# Antibody substitutions against a nuclear transport factor 2 family protein

The target was a nuclear transport factor 2 family protein from Actinomycetes. Its binding site combined an aromatic patch on the strands, a helical stretch carrying arginines, and the neighbouring loops.

Target sequence: MSYADLIHRFIDAINDTDAVRRRATIEEILTPDCTYTDPEIAVEGHDALDRAFAALQQRIPPGFRFGLTAPVDAHHHQARFFWRFGDPEAGTPAATGSDVAVFADGRIRHLYAFFDAANS

Starting antibody Fv: VH: QITLKESGPTLVKPTQTLTLTCTFSGFSKNQPFVEDSWIRQPPGKALEWLASIFHGVLKDYNPSLKSRLTVTKDTSKNQVVLTMTNMDPVDTATYYCARGNVLAFPYWGQGTLVTVSS VL: DIQMTQSPSSLSTSVGDRVTITCRASQDINRALAWYQQKPGKAPKLLIYDATTLQSGVASRFSGSGSGTDFTFTISSLQPEDVATYFCQQGYTKYLTFGQGTKLEIK

In silico complex, binder last:
């Protein structure tokens, strides 16, 4: 599985409201010692990451999704990717941002997220 | 220094509308994926969540109070405003604003006591 | 909505003792539970989130455990500065609810 495929699968997991399928994807694509850090939260491991995604899903109206806005830029054992968040049918996203991923053992080990300022 | 500060009237008569403003300092004005909430505490009683605005646009309200509550966010001023209509003496409480994420609220204002009495 | 029930409602114990406070959710909330400390006249201070994760800057004598419906908050060795009321809060749904609190005193 390429690093770009892992990132696409990660976006699928954060969008997935099926708790069993989401957890299975997390376990497949991230290392057991994975970390996720953004300006608001920092979590470690599959359980904590899955719970953070579930908590986010509780706060989002149906139909809001994350989507990649450019091809994944990967080299060596890292990648960066750019995303939008919002109603896919809306012209303006509710948020945009970027992540850096670090890979180990064919999986995502670390994710570092940065949020863009909201569009005014 | 990161702070939240509640401002507004401390005395309100029954039936009047309460308007409270929370001002955020030391935060980015356009911080996404934050949950800005209003939570109240009657003297000697439990905390009661009133309203939240997630990501500056996605609003949720305590179902038992929803018809009386409005929350808005002015990102240019880094302020969140609560409006609560038809105040009653049972609404006497300390009103807090808090900023959190999908997991918890690490940031709280110091609170403002609002007394509702004739 | 999800009701959060704490016990005991109050507790008086000695410096150095182990303190245990419980919180029960009216339905399965997985691990979506936070613990707060509130001193008189002050806002709540976040101690623990996600049931077991210690908030940055919080002393290691504080800990949390549990999942599902039953959760425990522990102070391993009570200190004088720990006199406060402690609250749990569920974040499983967007309709947040709090426990009624446990008042902790030193005898």
């Amino acid at each position: 599985m390429s690093y770009a495929d892992l990132i696409h699968r990660f976006i699928d997991a954060i969008n997935d409201t099926d708790a069993v399928r989401r957890r299975a994807t997390i376990e497949e694509i991230l290392t057991p010692d994975c970390t996720y850090t953004d300006p608001e939260i920092a979590v470690e491991g599959h359980d904590a990451l899955d719970r953070a995604f579930a908590a986010l899903q509780q706060r989002i109206p149906p139909g809001f999704r994350f989507g990649l806005t450019a091809p994944v830029d990967a080299h060596h054992h890292q990648a960066r990717f750019f995303w939008r968040f919002g109603d896919p049918e809306a012209g303006t996203p509710a948020a945009t941002g970027s992540d850096v991923a670090v890979f180990a053992d064919g999986r995502i080990r670390h994710l570092y997220a940065f949020f863009d300022a909201a569009n005014s | 220094q990161i702070t939240l500060k509640e401002s507004g009237p401390t005395l309100v008569k029954p039936t009047q509308t309460l308007t409270l403003t929370c001002t955020f300092s030391g935060f980015s004005k356009n911080q996404p994926f934050v949950e800005d909430s209003w939570i109240r505490q009657p003297p000697g009683k439990a905390l009661e969540w009133l309203a939240s605005i997630f990501h500056g646009v996605l609003k949720d309200y305590n179902p038992s109070l929803k018809s009386r509550l409005t929350v808005t966010k002015d990102t240019s001023k880094n302020q969140v405003v609560l409006t609560m209509t038809n105040m009653d003496p049972v609404d006497t409480a300390t009103y807090y604003c808090a900023r959190g994420n999908v997991l918890a609220f690490p940031y709280w204002g110091q609170g403002t006591l609002v007394t509702v009495s004739s | 909505d999800i009701q959060m029930t704490q016990s005991p409602s109050s507790l008086s114990t000695s410096v150095g003792d182990r303190v245990t406070i419980t919180c029960r959710a009216s339905q399965d909330i997985n691990r979506a539970l936070a613990w707060y400390q509130q001193k008189p006249g002050k806002a709540p201070k976040l101690l623990i989130y996600d049931a077991t994760t210690l908030q940055s800057g919080v002393a290691s004598r504080f800990s949390g455990s549990g999942s599902g419906t039953d959760f425990t908050f522990t102070i391993s060795s009570l200190q004088p500065e720990d006199v406060a009321t402690y609250f749990c809060q569920q974040g499983y749904t967007k309709y947040l609810t709090f426990g009624q609190g446990t008042k902790l005193e030193i005898k």

All structures and binding effects were computed with a model, not measured. Residues are numbered sequentially along each chain, not by an antibody scheme.

## CDR-H1, CDR-H3 and CDR-L1

The first mutant changed heavy-chain Gln31, which hydrogen-bonded to target Glu40, to Arg. For predicted binding, the substitution was about neutral, and the start remained the best design so far. Arg formed a salt bridge with Glu40 and a hydrogen bond to the target's Pro39 backbone, but heavy-chain Val34 lost contact with Glu40, perhaps offsetting those gains.

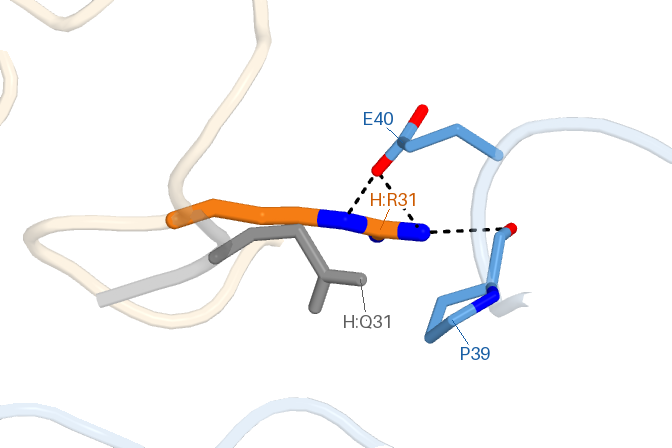
Heavy-chain Gln31 to Arg beside target Pro39 and Glu40, with the old side chain gray, the new one orange and target residues blue. Each close-up shows one of several predicted models, with close polar atoms joined by dashes; the text counts only contacts that most of the models share.

Next, heavy-chain Asn30 to His was paired with light-chain Asn30 to Tyr. These asparagines rested against target Ala118 and Arg51, respectively. With both substitutions made, the antibody was predicted to bind far worse. It could not be placed reliably on the target, and neither ring could be blamed individually.

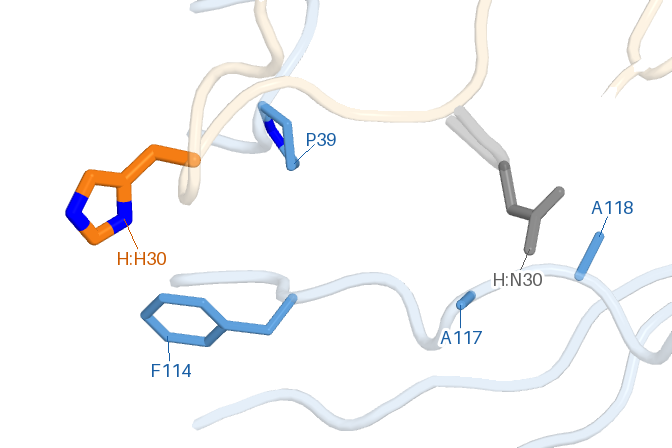
Heavy-chain Asn30 to His, overlaid on the earlier pose near target Pro39, Phe114, Ala117 and Ala118.

Heavy-chain Val102 to Trp altered a CDR-H3 residue lying against Ala55, Leu56 and Arg59 on the target helix. Predicted affinity fell below that of the best design so far. No dependable binding geometry emerged; the indole may have been too large for the space valine occupied.

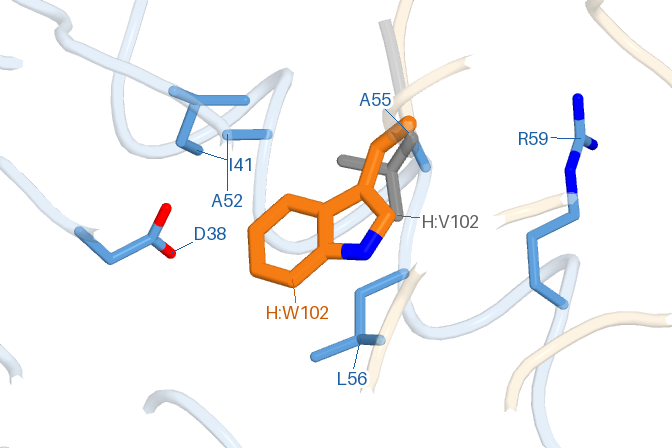
Heavy-chain Val102 to Trp near target Ile41, Ala55, Leu56 and Arg59.

In CDR-H1, heavy-chain Pro32 touched target Phe115. Introducing Arg there brought a decline in modelled binding. The new contacts were uncertain, but replacing a rigid, nonpolar ring with a flexible, charged side chain could have cost both packing and loop shape.

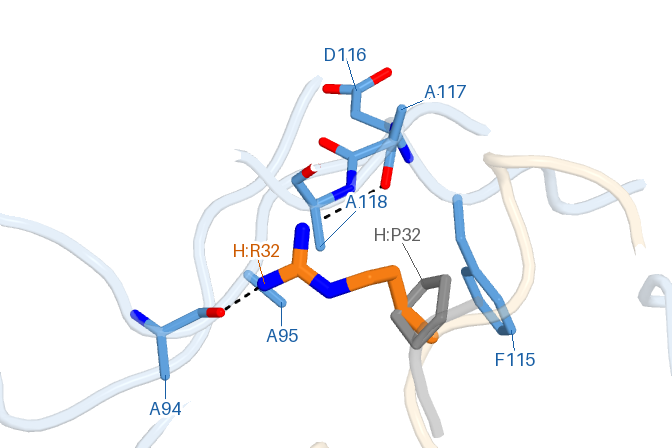
Heavy-chain Pro32 to Arg near target Ala95, Phe115 and Asp116.

Light-chain Arg31 to Lys changed a CDR-L1 residue that lay against target Arg51, positive charge beside positive charge. The computed verdict was favorable, and this mutant became the best design so far. Lys kept both the contact and the charge mismatch, so the contacts did not explain the gain. Its smaller charged group may have been easier to accommodate.

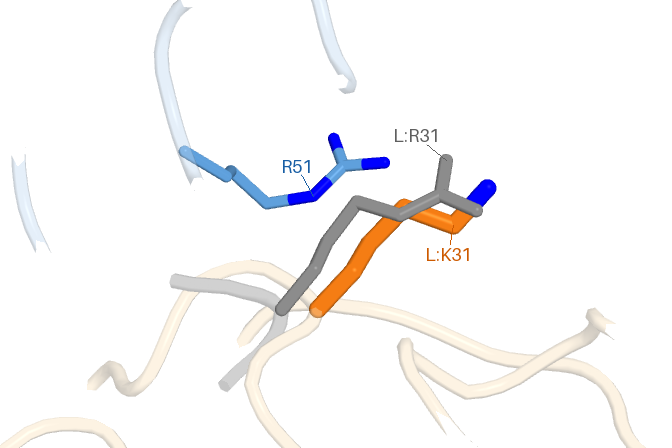
Light-chain Arg31 to Lys beside target Arg51.

On that background, heavy-chain Asn30 to Phe was combined with light-chain Asn30 to Tyr, at the positions touching target Ala118 and Arg51, respectively. The pair left the antibody a far weaker predicted binder, with no trustworthy placement on the target. Both double mutants at these positions shared the light-chain tyrosine, making it a suspect, but it was never tested alone.

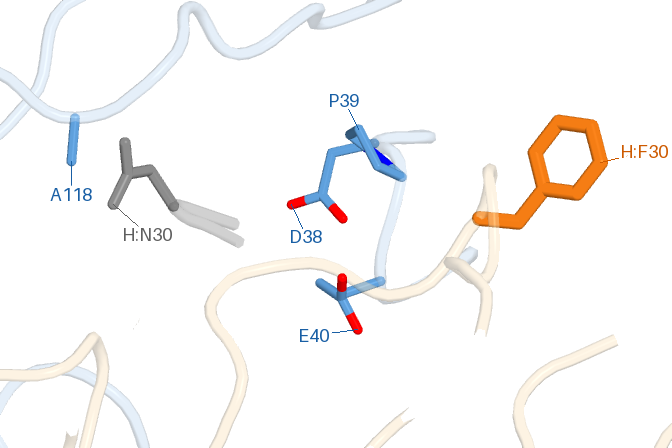
Heavy-chain Asn30 to Phe, overlaid on the earlier pose near target Asp38, Pro39, Glu40 and Ala118.

## Around target Arg59 and the aromatic patch

Heavy-chain Leu58 to Ser shortened a CDR-H2 side chain that was then touching target Ile60 and Pro61. For predicted binding this was beneficial, and the serine was carried forward. It kept the Pro61 contact and hydrogen-bonded to the target's Arg59 backbone, while heavy-chain Glu35 and Val57 gained packing against Arg59 and Pro61, respectively. A small hydroxyl side chain probably suited the end of the helix, where backbone groups often lack partners, and let its neighbours settle closer.

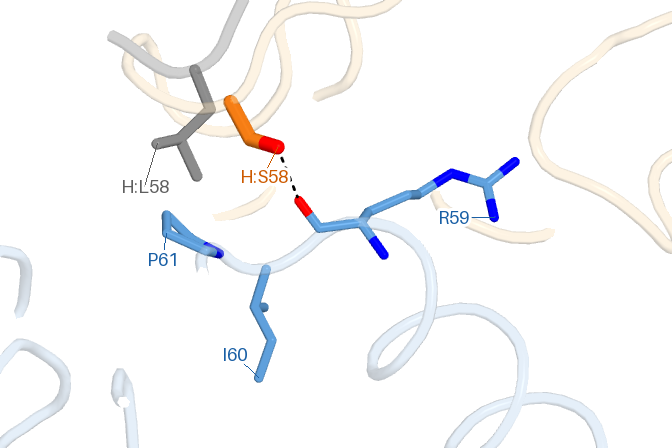
Heavy-chain Leu58 to Ser beside target Arg59, Ile60 and Pro61.

Heavy-chain Phe33 to Arg came together with heavy-chain Leu103 to Lys. The phenylalanine sat among target Phe66, Trp83, Phe85, Ala95 and Phe115, and the leucine touched target Ile41. With these substitutions, the antibody was expected to bind far worse. No reliable complex emerged. Burying charges against nonpolar surfaces strips them of water, a likely penalty here, although the two effects could not be separated.

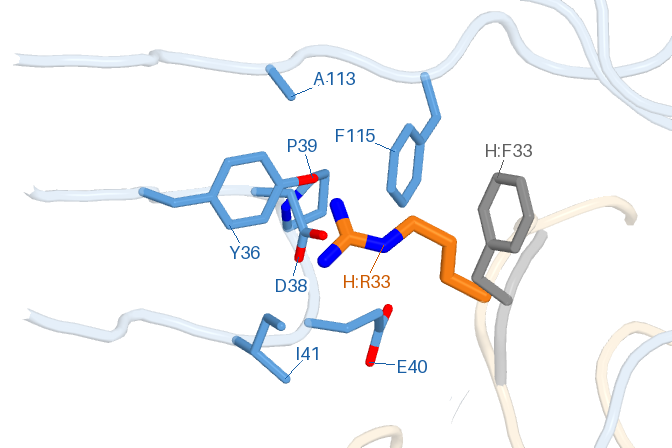
Heavy-chain Phe33 to Arg, overlaid on the earlier pose near target Tyr36, Asp38, Ile41 and Phe115.

Heavy-chain Gly100, which only grazed target Glu40, was then changed to Arg. Computed affinity diminished relative to the best design so far. The new side chain lay against target Arg59, bringing like charges together. Heavy-chain Asn30 moved from target Ala118 to Phe115, and heavy-chain Phe33 and His55 lost contact with target Ala95 and Phe85, respectively. Repulsion and disturbed packing may both have contributed.

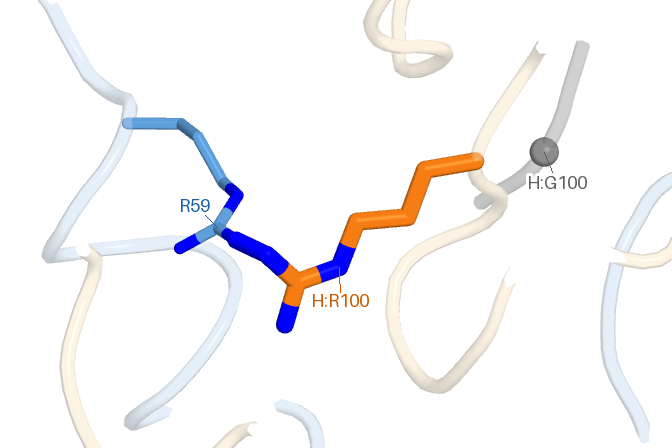
Heavy-chain Gly100 to Arg beside target Arg59.

## Around target Glu40 and Arg51

Heavy-chain Gln31 to Arg returned, now with heavy-chain Phe105 to Ile. The glutamine hydrogen-bonded to target Glu40, whereas the phenylalanine had no lasting target contact. Introducing the pair improved predicted binding, and both substitutions were kept.

Arg31 formed a salt bridge with Glu40, and Ile105 likewise made no steady contact. Heavy-chain Leu103 picked up target Ala52, while heavy-chain His55 lost target Phe85. Since the arginine alone had been about neutral, Ile105 may have helped indirectly by adjusting CDR-H3. The background had also changed, however, so neither substitution could take sole credit.

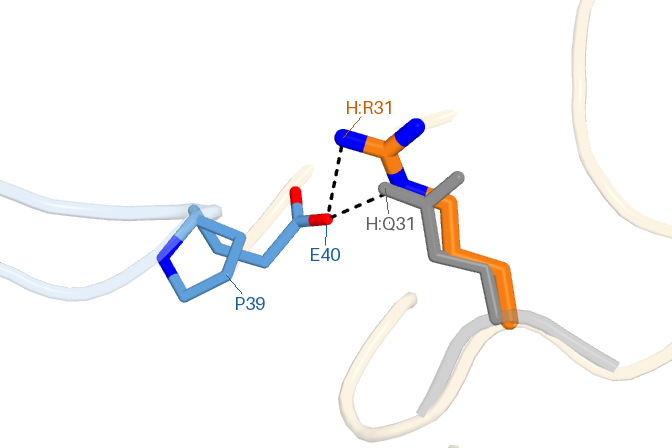
Heavy-chain Gln31 to Arg beside target Pro39 and Glu40.

The next mutant combined heavy-chain Asn30 to Leu, at the contact with target Ala118, and light-chain Lys31 to Glu, at the contact with target Arg51. The predicted verdict on binding was unfavorable. Glu made a salt bridge with Arg51, but light-chain Asn30 lost its hydrogen bond to that residue, and the leucine shifted onto target Asp116 and Ala117. Either substitution could have been responsible; an attractive charge pair did not guarantee a net gain.

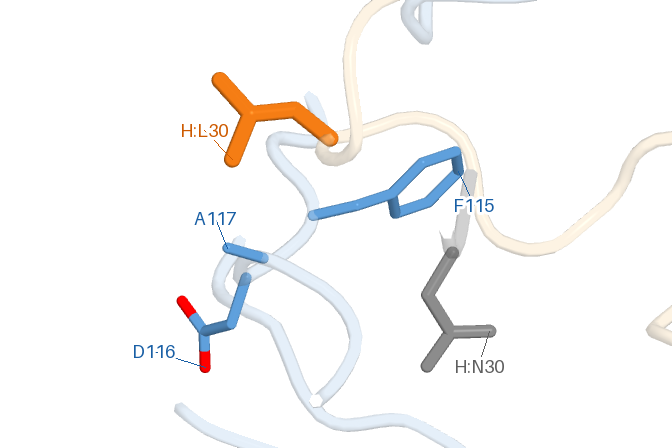
Heavy-chain Asn30 to Leu near target Phe115, Asp116 and Ala117, with the earlier antibody overlaid on the new pose.

Heavy-chain Asn101 to Tyr replaced a residue that hydrogen-bonded to the target's Glu40 backbone and touched Glu40 and Ile41. It left the antibody a weaker binder in the model. Tyr reached target Asp38 with a hydrogen bond and also touched Phe115, but the backbone bond disappeared. Heavy-chain Phe33, Val102 and Leu103 lost contact with target Ala95, Ala55 and Ile41, respectively, suggesting that the ring displaced useful packing.

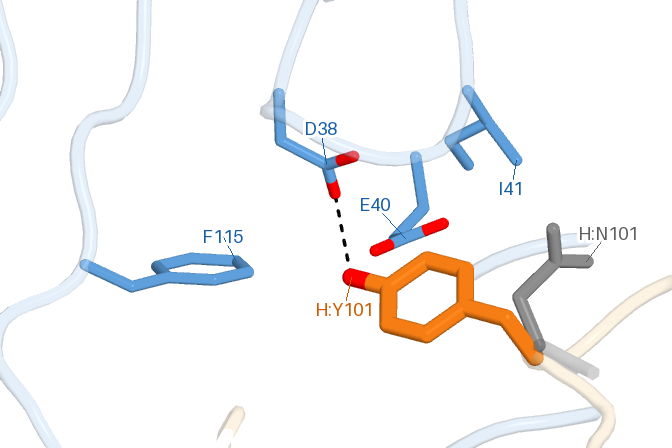
Heavy-chain Asn101 to Tyr among target Asp38, Glu40, Ile41 and Phe115.

Heavy-chain Asn30 to Ile and Arg31 to Leu replaced the residues that touched target Ala118 and paired with target Glu40, respectively. For modelled binding, the combination was detrimental. Ile still touched Ala118, and Leu lay against target Pro39, Glu40 and Phe115. Losing the salt bridge was a plausible cost, though every mutant that replaced heavy-chain Asn30 had also fared worse.

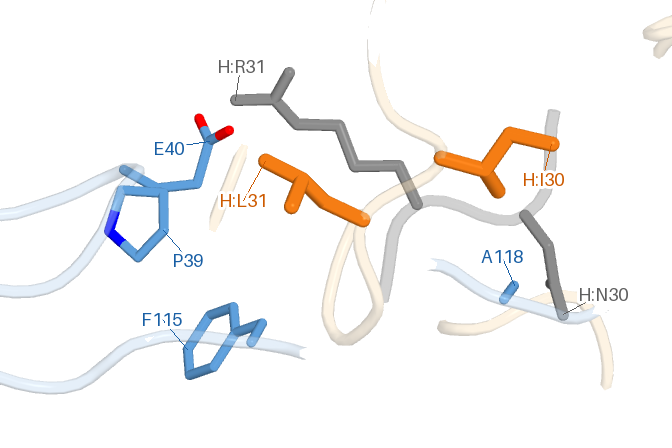
Heavy-chain Asn30 to Ile and Arg31 to Leu near target Pro39, Glu40, Phe115 and Ala118.

## CDR-H2 and CDR-L3

Heavy-chain Val57 to Ile was paired with light-chain Lys94 to Asn. The valine touched target Pro61, and the lysine's backbone hydrogen-bonded to target Gln58. With both made, the antibody was predicted to bind about equally well, and neither was kept. Ile retained the Pro61 contact, while Asn bonded to the Gln58 backbone and touched target Arg59. Heavy-chain Ser58 lost its contact with Pro61, so gains and losses may have balanced.

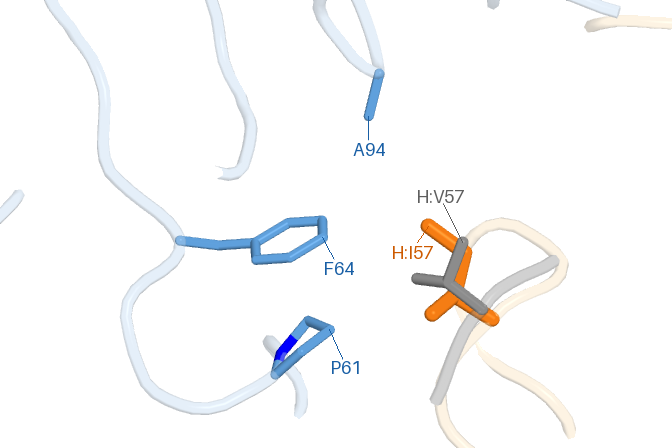
Heavy-chain Val57 to Ile near target Pro61, Phe64 and Ala94.

## The whole interface

The best design overall carried heavy-chain Gln31 to Arg, Leu58 to Ser and Phe105 to Ile, plus light-chain Arg31 to Lys. It was predicted to bind far better than the start, with a confidently modelled interface.

Its sequence: VH: QITLKESGPTLVKPTQTLTLTCTFSGFSKNRPFVEDSWIRQPPGKALEWLASIFHGVSKDYNPSLKSRLTVTKDTSKNQVVLTMTNMDPVDTATYYCARGNVLAIPYWGQGTLVTVSS VL: DIQMTQSPSSLSTSVGDRVTITCRASQDINKALAWYQQKPGKAPKLLIYDATTLQSGVASRFSGSGSGTDFTFTISSLQPEDVATYFCQQGYTKYLTFGQGTKLEIK

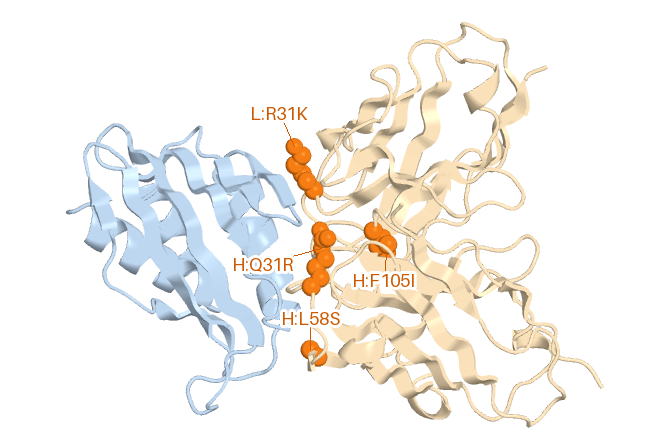
The final complex, with the target pale blue, the antibody pale orange and side chains that differ from the start as orange spheres.

The predictions favored a nonpolar heavy-chain core: aromatic Phe33 in the target's aromatic patch, Pro32 against target Phe115, compact Val102 on the helix, and Leu103 against target Ile41 and Ala52. Around it, they favored small polar residues that bonded to the target backbone, namely heavy-chain Ser58 and Asn101. Heavy-chain Arg31, heavy-chain Glu35 and light-chain Asp50 supplied opposite charges for target Glu40, Arg59 and Arg51, respectively, and Lys was preferred to Arg at light-chain position 31.

They disfavored positive charges in the nonpolar core or at heavy-chain position 100, and large rings at heavy-chain positions 101 and 102. Keeping Asn30 in both chains also looked safer, although those positions were only ever changed in double mutants.